# Fitting a nanobody to a Holliday junction resolvase

This site on a Holliday junction resolvase posed a problem of mixed chemistry. Acidic loops lay alongside aromatic and aliphatic side chains, and the neighbouring helices carried charges of both signs. A nanobody had to cover the nonpolar surface while compensating any polar groups that it stripped of water.

Target sequence: MSNKKIGNDFESEFCEILSKNGFWVHNLAQNQTGQPADVIAVRDGGSFLIDCKVCSTGRFQLKRIEENQQLAMQHWLDMGNDEAWFALKVNDEILMIPYRRLLYAKERQSILNIDEIYERGVLLEDWVDNDY

Starting nanobody sequence: QVQLQESGGGLVQPGGSLRLSCTASESDLYFSSWGWYRQISGKERELVARIKSLGRQADYSDSVKGRFTITRDNTKNTVYLQMNSLKRGDTAVYYCNAEFWRYVRKKEIWGQGTQVTVSS

Folding the sequences together gives this model.
Amino acid sequence: MSNKKIGNDFESEFCEILSKNGFWVHNLAQNQTGQPADVIAVRDGGSFLIDCKVCSTGRFQLKRIEENQQLAMQHWLDMGNDEAWFALKVNDEILMIPYRRLLYAKERQSILNIDEIYERGVLLEDWVDNDY
Amino acid sequence: QVQLQESGGGLVQPGGSLRLSCTASESDLYFSSWGWYRQISGKERELVARIKSLGRQADYSDSVKGRFTITRDNTKNTVYLQMNSLKRGDTAVYYCNAEFWRYVRKKEIWGQGTQVTVSS
């Protein structure tokens, strides 16, 4: 199974979970190639720009945050949004990690190990229940 | 240890304005809730204003709505409380409070408090 198919399956799973939790959600990865982010979602007046990554090894190579994604997410923040997010699939769990936390780490190291991922992430089930 | 540093309190006349600031000691944190409580002498600590959502949703107590504005600057790791049209009843110690996630657990921290006194 190709990395693209694995990523597309996760993106679809992620969007289904958000939709079931009352988000208006649009999967950008399914509609166009070369998109700098995979998902846009809205709930309760909050807007969320989200990129999805599968972490099969339990380690996250920070170079996977590509330059076009950084530019897009920085522009998203410059337009007045509070944060942008990465959804990481690891150990059959989904962790939401703020873009700024990943960018901060990328400036200082090349990899997040499993403990560092869990330190920075919010479980999706908690993330959807939080009053953002 | 994450600490919150408050500033901006002081003495002001009724009808005056003050701006409180609260800066977190670590820049690599995401605060899911960040705001201000106050303790009026002889009373329990009460919510004043809290910003919770990425869409900048803010909760205000009824007693401060329209007079106080909370804002959040994630690039400066700071939350501000703009207090306008201050009344004697706003005299209190104001505490910064934040909630953040670490190791998939929600943590809560408090600042040391800053005195606001509204007096002629």

All structures and binding outcomes here were predicted by computer, and none was measured. Numbering is sequential along each chain and follows no antibody scheme. Each design was made from the best one so far, called the template.

## 1. Q57K

Gln57, in the binder's CDR2, only grazed target Asp44. Q57K was predicted to be a wash, and the template stayed. Lys57 hydrogen-bonded to the backbone of target Tyr132, while binder Leu54 lost contact with target Phe48, so gain and loss may have cancelled.

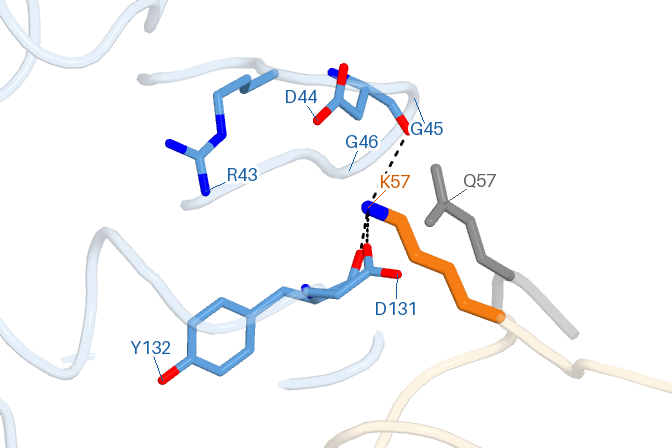
Q57K, with the old side chain in gray, the new one in orange and target residues, including Asp44, Asp131 and Tyr132, in blue. Throughout, dashed lines are the polar contacts of just the one model drawn; the text follows the consensus of the predictions, so the two can differ.

## 2. K52H

Binder Lys52, also in CDR2, lay against target Asp131 and Tyr132 and formed a salt bridge with the aspartate. K52H decreased the predicted affinity and was dropped. The design could not be placed reliably on the target. Histidine is shorter and mostly neutral, so it probably could not replace the ion pair.

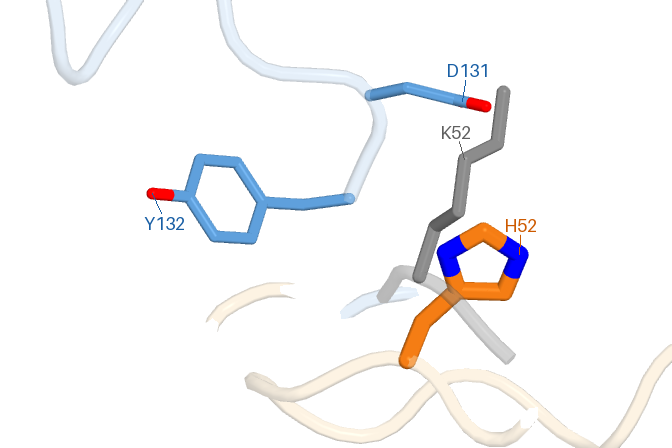
K52H beside target Asp131 and Tyr132.

## 3. F31V

Phe31, in the binder's CDR1, made no lasting contact with the target. After F31V, the binder was predicted to bind far more tightly, and this became the template. Val31 made no lasting contact either, but binder Tyr30 gained a hydrogen bond to the backbone of target Tyr132, and binder Val104 met target Tyr118. The effect seemed indirect: the smaller, branched side chain may have let the loop settle differently.

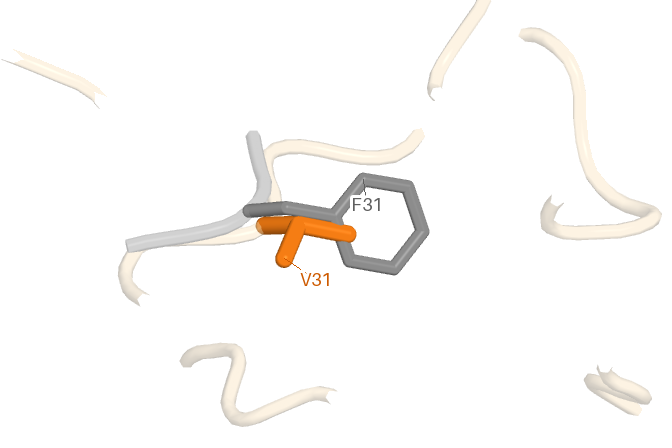
F31V, with no target residue near enough to draw.

## 4. D28G/L54K/R102E

Binder Asp28 (CDR1) formed a salt bridge with target Arg101 and touched target Tyr104. Binder Leu54 (CDR2) sat among target Phe48, Asp82, Glu83, Trp85 and Tyr132. Binder Arg102 (CDR3) paired with target Glu119, close to the like charge of target Arg101.

Carrying D28G/L54K/R102E, the modelled complex appeared far less stable than the template, which was retained. No dependable pose emerged. Removing the partners for those salt bridges and putting a charge among aromatic rings could each have hurt, but their shares could not be separated.

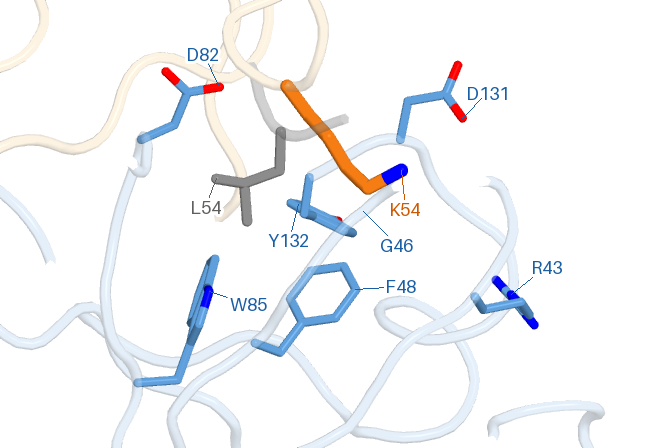
L54K among target residues including Phe48, Asp82, Trp85 and Tyr132.

## 5. Y30I

Binder Tyr30, in CDR1, rested on target Trp85, Pro98 and Tyr132 and hydrogen-bonded to the Tyr132 backbone. Y30I was computed to be roughly neutral and was not kept. The binder shifted, bringing Ile30 against target Pro98, Arg101 and Val122. Binder Ser33 and Arg50 picked up target Tyr132, while the losses included the salt bridge from binder Arg102. One set of contacts had apparently been traded for a comparable one.

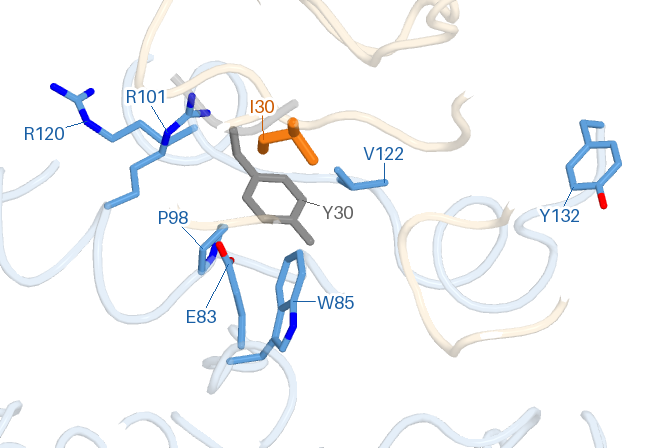
Y30I with target residues including Trp85, Pro98, Arg101 and Val122.

## 6. D28N/R102K/Y103F

Binder Asp28 and Arg102 formed salt bridges with target Arg101 and Glu119, respectively. Binder Tyr103, in CDR3, also lay against Glu119, bonded backbone to backbone. D28N/R102K/Y103F sharply decreased the predicted affinity and was discarded. There was no trustworthy pose to inspect. Although each substitution looked conservative, D28N removed a charge, making it a plausible but unproven cause.

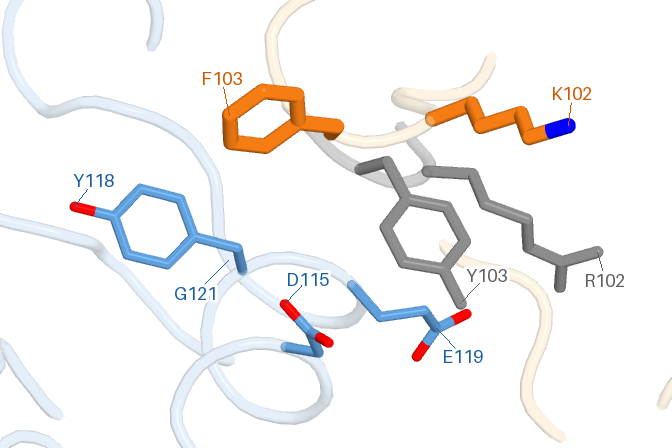
Y103F and R102K laid onto the earlier pose, near target Asp115, Tyr118 and Glu119.

## 7. L54G

Binder Leu54 touched both the rings of target Phe48, Trp85 and Tyr132 and the acidic Asp82 and Glu83. After L54G, the binder was expected to bind more tightly, and the design became the template.

The Gly54 backbone hydrogen-bonded to target Asp82, and binder Gln57 bonded to the backbone of target Asp44. Binder Tyr30 gained contact with target Glu83 but lost its bond to Tyr132. Beside these acids, an accessible backbone may have been worth more than leucine's nonpolar bulk.

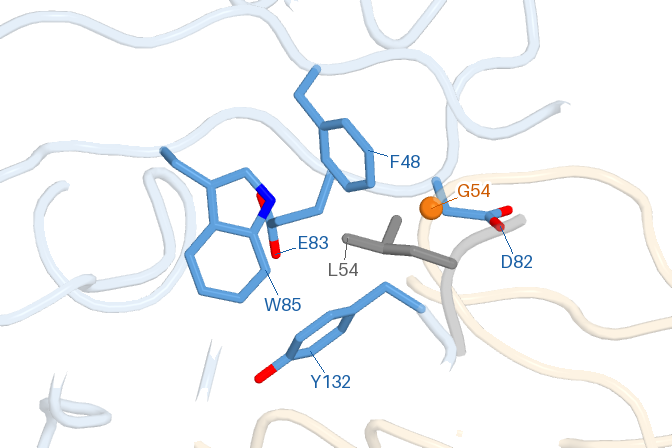
L54G with target Phe48, Asp82, Glu83, Trp85 and Tyr132.

## 8. D28R/Y30P/R102K

Binder Asp28 and Arg102 still held their salt bridges, and binder Tyr30 lay across target Glu83, Trp85, Pro98 and Arg101. With D28R/Y30P/R102K, the computed complex appeared much less stable, so the template stood. Its geometry was too uncertain to read. Binder Arg28 might have repelled target Arg101, and proline might have distorted CDR1, but neither effect was isolated.

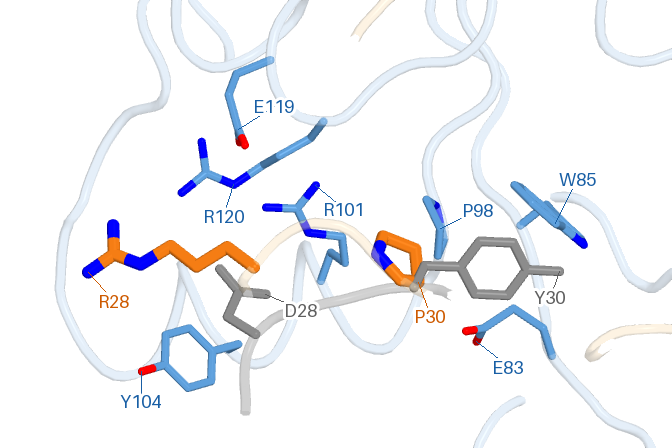
Y30P and D28R laid onto the earlier pose, near target Trp85, Pro98, Arg101 and Tyr104.

## 9. D28W

Binder Asp28 paired with target Arg101 and leaned on target Tyr104. D28W was predicted to be a large setback and was not carried forward. Trp28 contacted both residues and made a backbone hydrogen bond to the arginine, but could form no salt bridge. Binder Gln57 also lost its bond to target Asp44. Aromatic packing seemed a poor replacement for the negative charge, consistent with the combined substitutions that had removed it.

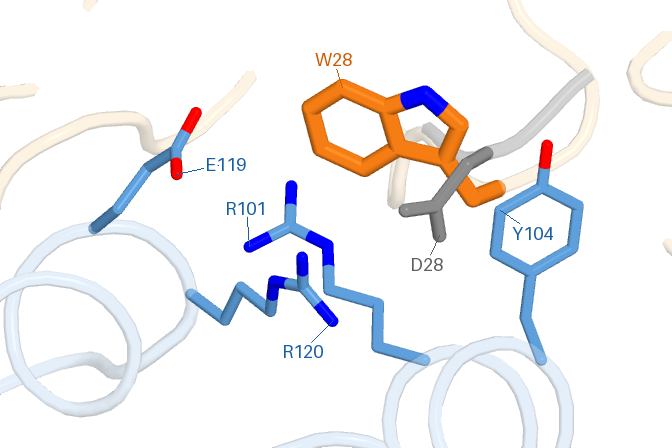
D28W beside target Arg101, Tyr104, Glu119 and Arg120.

## 10. S53G/Q57K/A58T

In the binder's CDR2, Ser53 brushed target Asp82, Asp131 and Tyr132, Gln57 bonded to the backbone of target Asp44, and Ala58 had no regular partner. S53G/Q57K/A58T increased the predicted affinity, and all three entered the template.

Gly53 formed a backbone-to-backbone hydrogen bond with target Asp131, whereas Lys57 hardly reached Asp44 and Thr58 remained unengaged. Binder Tyr30 and Ser32 settled against target Tyr132, and binder Arg56 against target Gly46, although binder Gly54 lost its bond to Asp82. Glycine may have allowed a closer approach, but this design alone could not assign the credit.

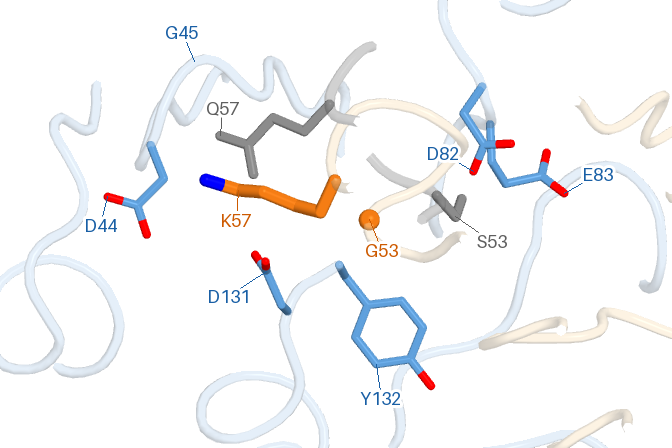
S53G and Q57K near target Asp44, Asp82, Asp131 and Tyr132.

## 11. V31F

Binder Val31 still had no persistent target contact. After the reversion V31F, the binder was predicted to bind more loosely, so valine stayed. Phe31 was likewise unengaged. Binder Ser32, Gly53 and Asn74 lost contacts with target Tyr132, Asp131 and Asp82, respectively, while new ones formed elsewhere with target Asp131 and Asn130. Position 31 again seemed to act by arranging other residues.

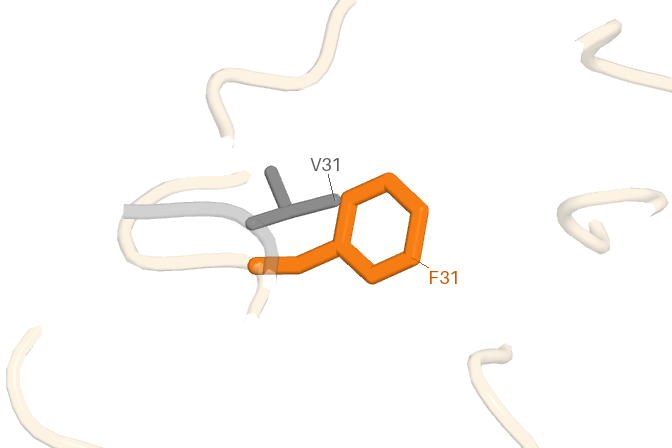
V31F, with no target residue within drawing range.

## 12. V31F/K57R/R102V

Binder Val31 had no steady partner, binder Lys57 skimmed target Asp44, and binder Arg102 paired with target Glu119. Carrying V31F/K57R/R102V, the modelled complex appeared far less stable than the template and was set aside.

Arg57 gained a salt bridge with target Asp131. Val102 touched Glu119 without pairing its charge, and binder Tyr103 lost its backbone bonds to target Tyr118 and Glu119, engaging target Glu93 instead. V31F alone had cost less, so the disturbance of CDR3 plausibly added to the damage, though K57R could not be excluded.

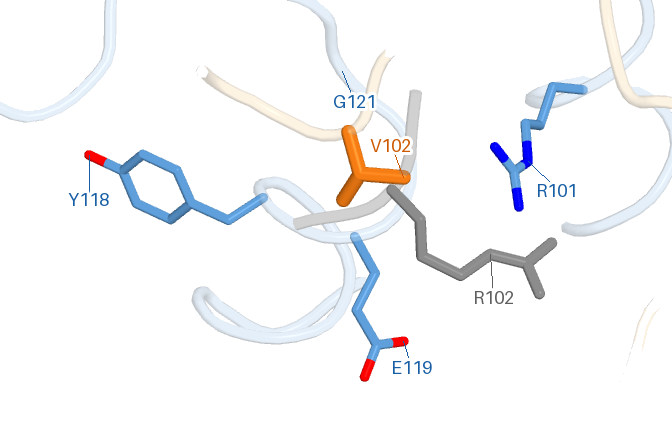
R102V with target Arg101, Tyr118, Glu119 and Gly121.

## 13. G53A

Binder Gly53 was bonded through its backbone to that of target Asp131. G53A was computed to be a setback and was dropped. Ala53 lacked this bond and only brushed target Asp82 and Tyr132. Binder Ser32 and Arg56 lost packing contacts, although binder Lys57 gained a salt bridge with Asp131. Even a methyl group may have blocked the approach or restricted the backbone.

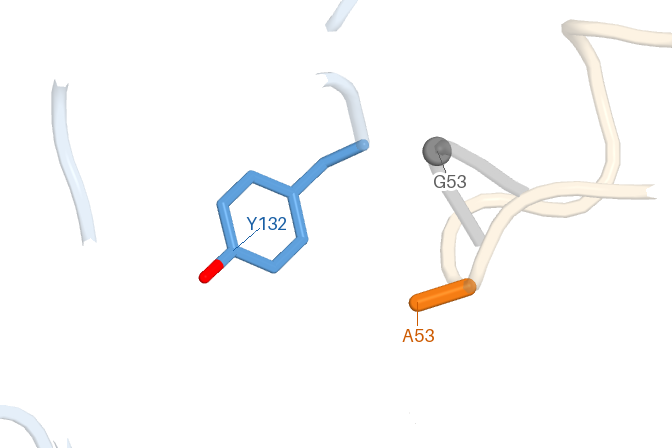
G53A beside target Tyr132, with the old binder laid onto the new pose.

## 14. V104I

Binder Val104, in CDR3, rested against target Tyr118 and Leu123. V104I left the predicted affinity essentially unchanged, and valine was retained. Ile104 touched the same residues, suggesting that this nonpolar patch had room for an extra carbon but gained little from it.

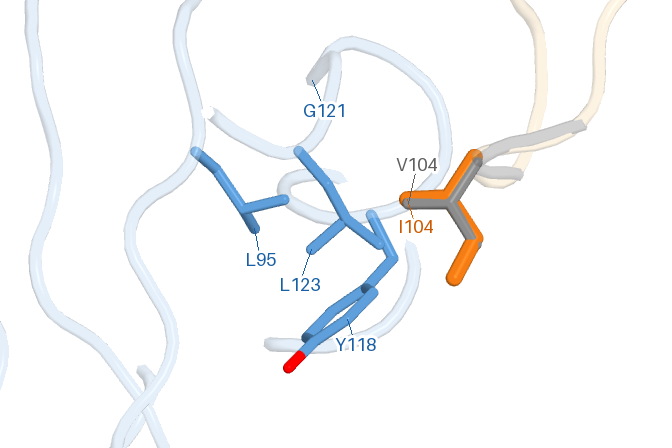
V104I with target Leu95, Tyr118, Gly121 and Leu123.

## 15. G53S

G53S restored the original serine where binder Gly53 met the backbone of target Asp131. After this substitution, the binder was expected to bind more loosely, and glycine stayed. As with alanine, the backbone bond disappeared and packing against target Tyr132 and Gly46 diminished, despite a new salt bridge from binder Lys57. This reversion isolated glycine's contribution to design 10 and suggested that even a small side chain was unwelcome here.

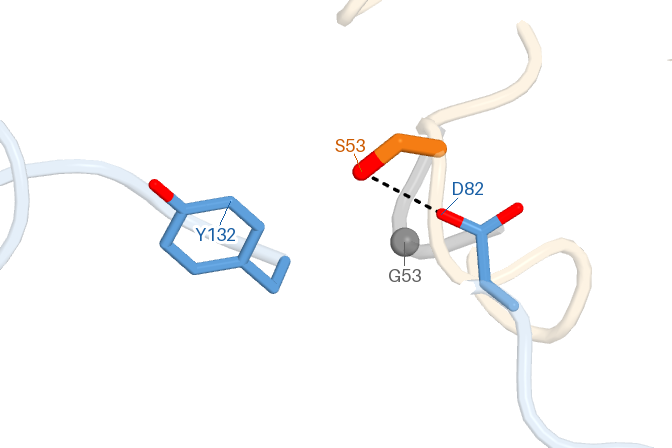
G53S near target Asp82 and Tyr132, with the old binder laid onto the new pose.

## The best design and what the target favored

The best design was design 10, carrying F31V/S53G/L54G/Q57K/A58T. It was predicted to bind far better than the starting nanobody, with a confidently modelled interface.

Final sequence: QVQLQESGGGLVQPGGSLRLSCTASESDLYVSSWGWYRQISGKERELVARIKGGGRKTDYSDSVKGRFTITRDNTKNTVYLQMNSLKRGDTAVYYCNAEFWRYVRKKEIWGQGTQVTVSS

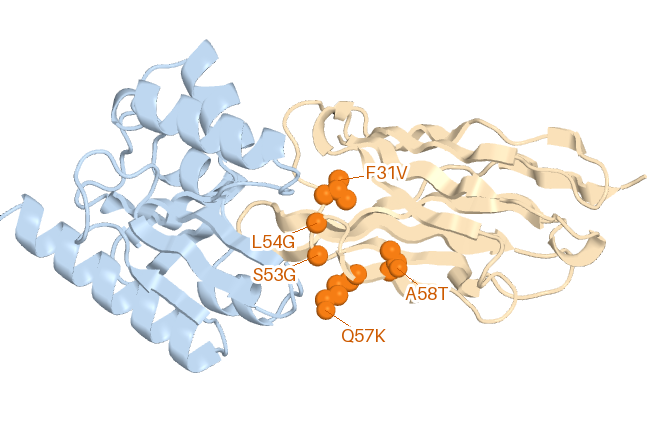
The final complex, with the target in pale blue, the binder in pale orange and side chains that differ from the start as orange spheres.

The predictions favored an acid at binder position 28, facing target Arg101, and lysine over histidine at 52, beside target Asp131. In CDR3, binder Arg102 paired with target Glu119 while the Tyr103 backbone bonded to target Tyr118 and Glu119, although neither binder position was changed alone. Nonpolar contact came from binder Tyr30 on target Trp85 and Pro98, binder Trp101 on target Val122, and binder Val104 on target Tyr118 and Leu123. Isoleucine was tolerated at both 30 and 104.

The predicted gains came with smaller binder residues: valine at 31, apparently acting indirectly, and glycine at 53 and 54, beside the target's acidic loops. The predictions argued against removing the charge at 28, restoring phenylalanine at 31 or adding a side chain at 53, even when a new salt bridge appeared elsewhere in exchange.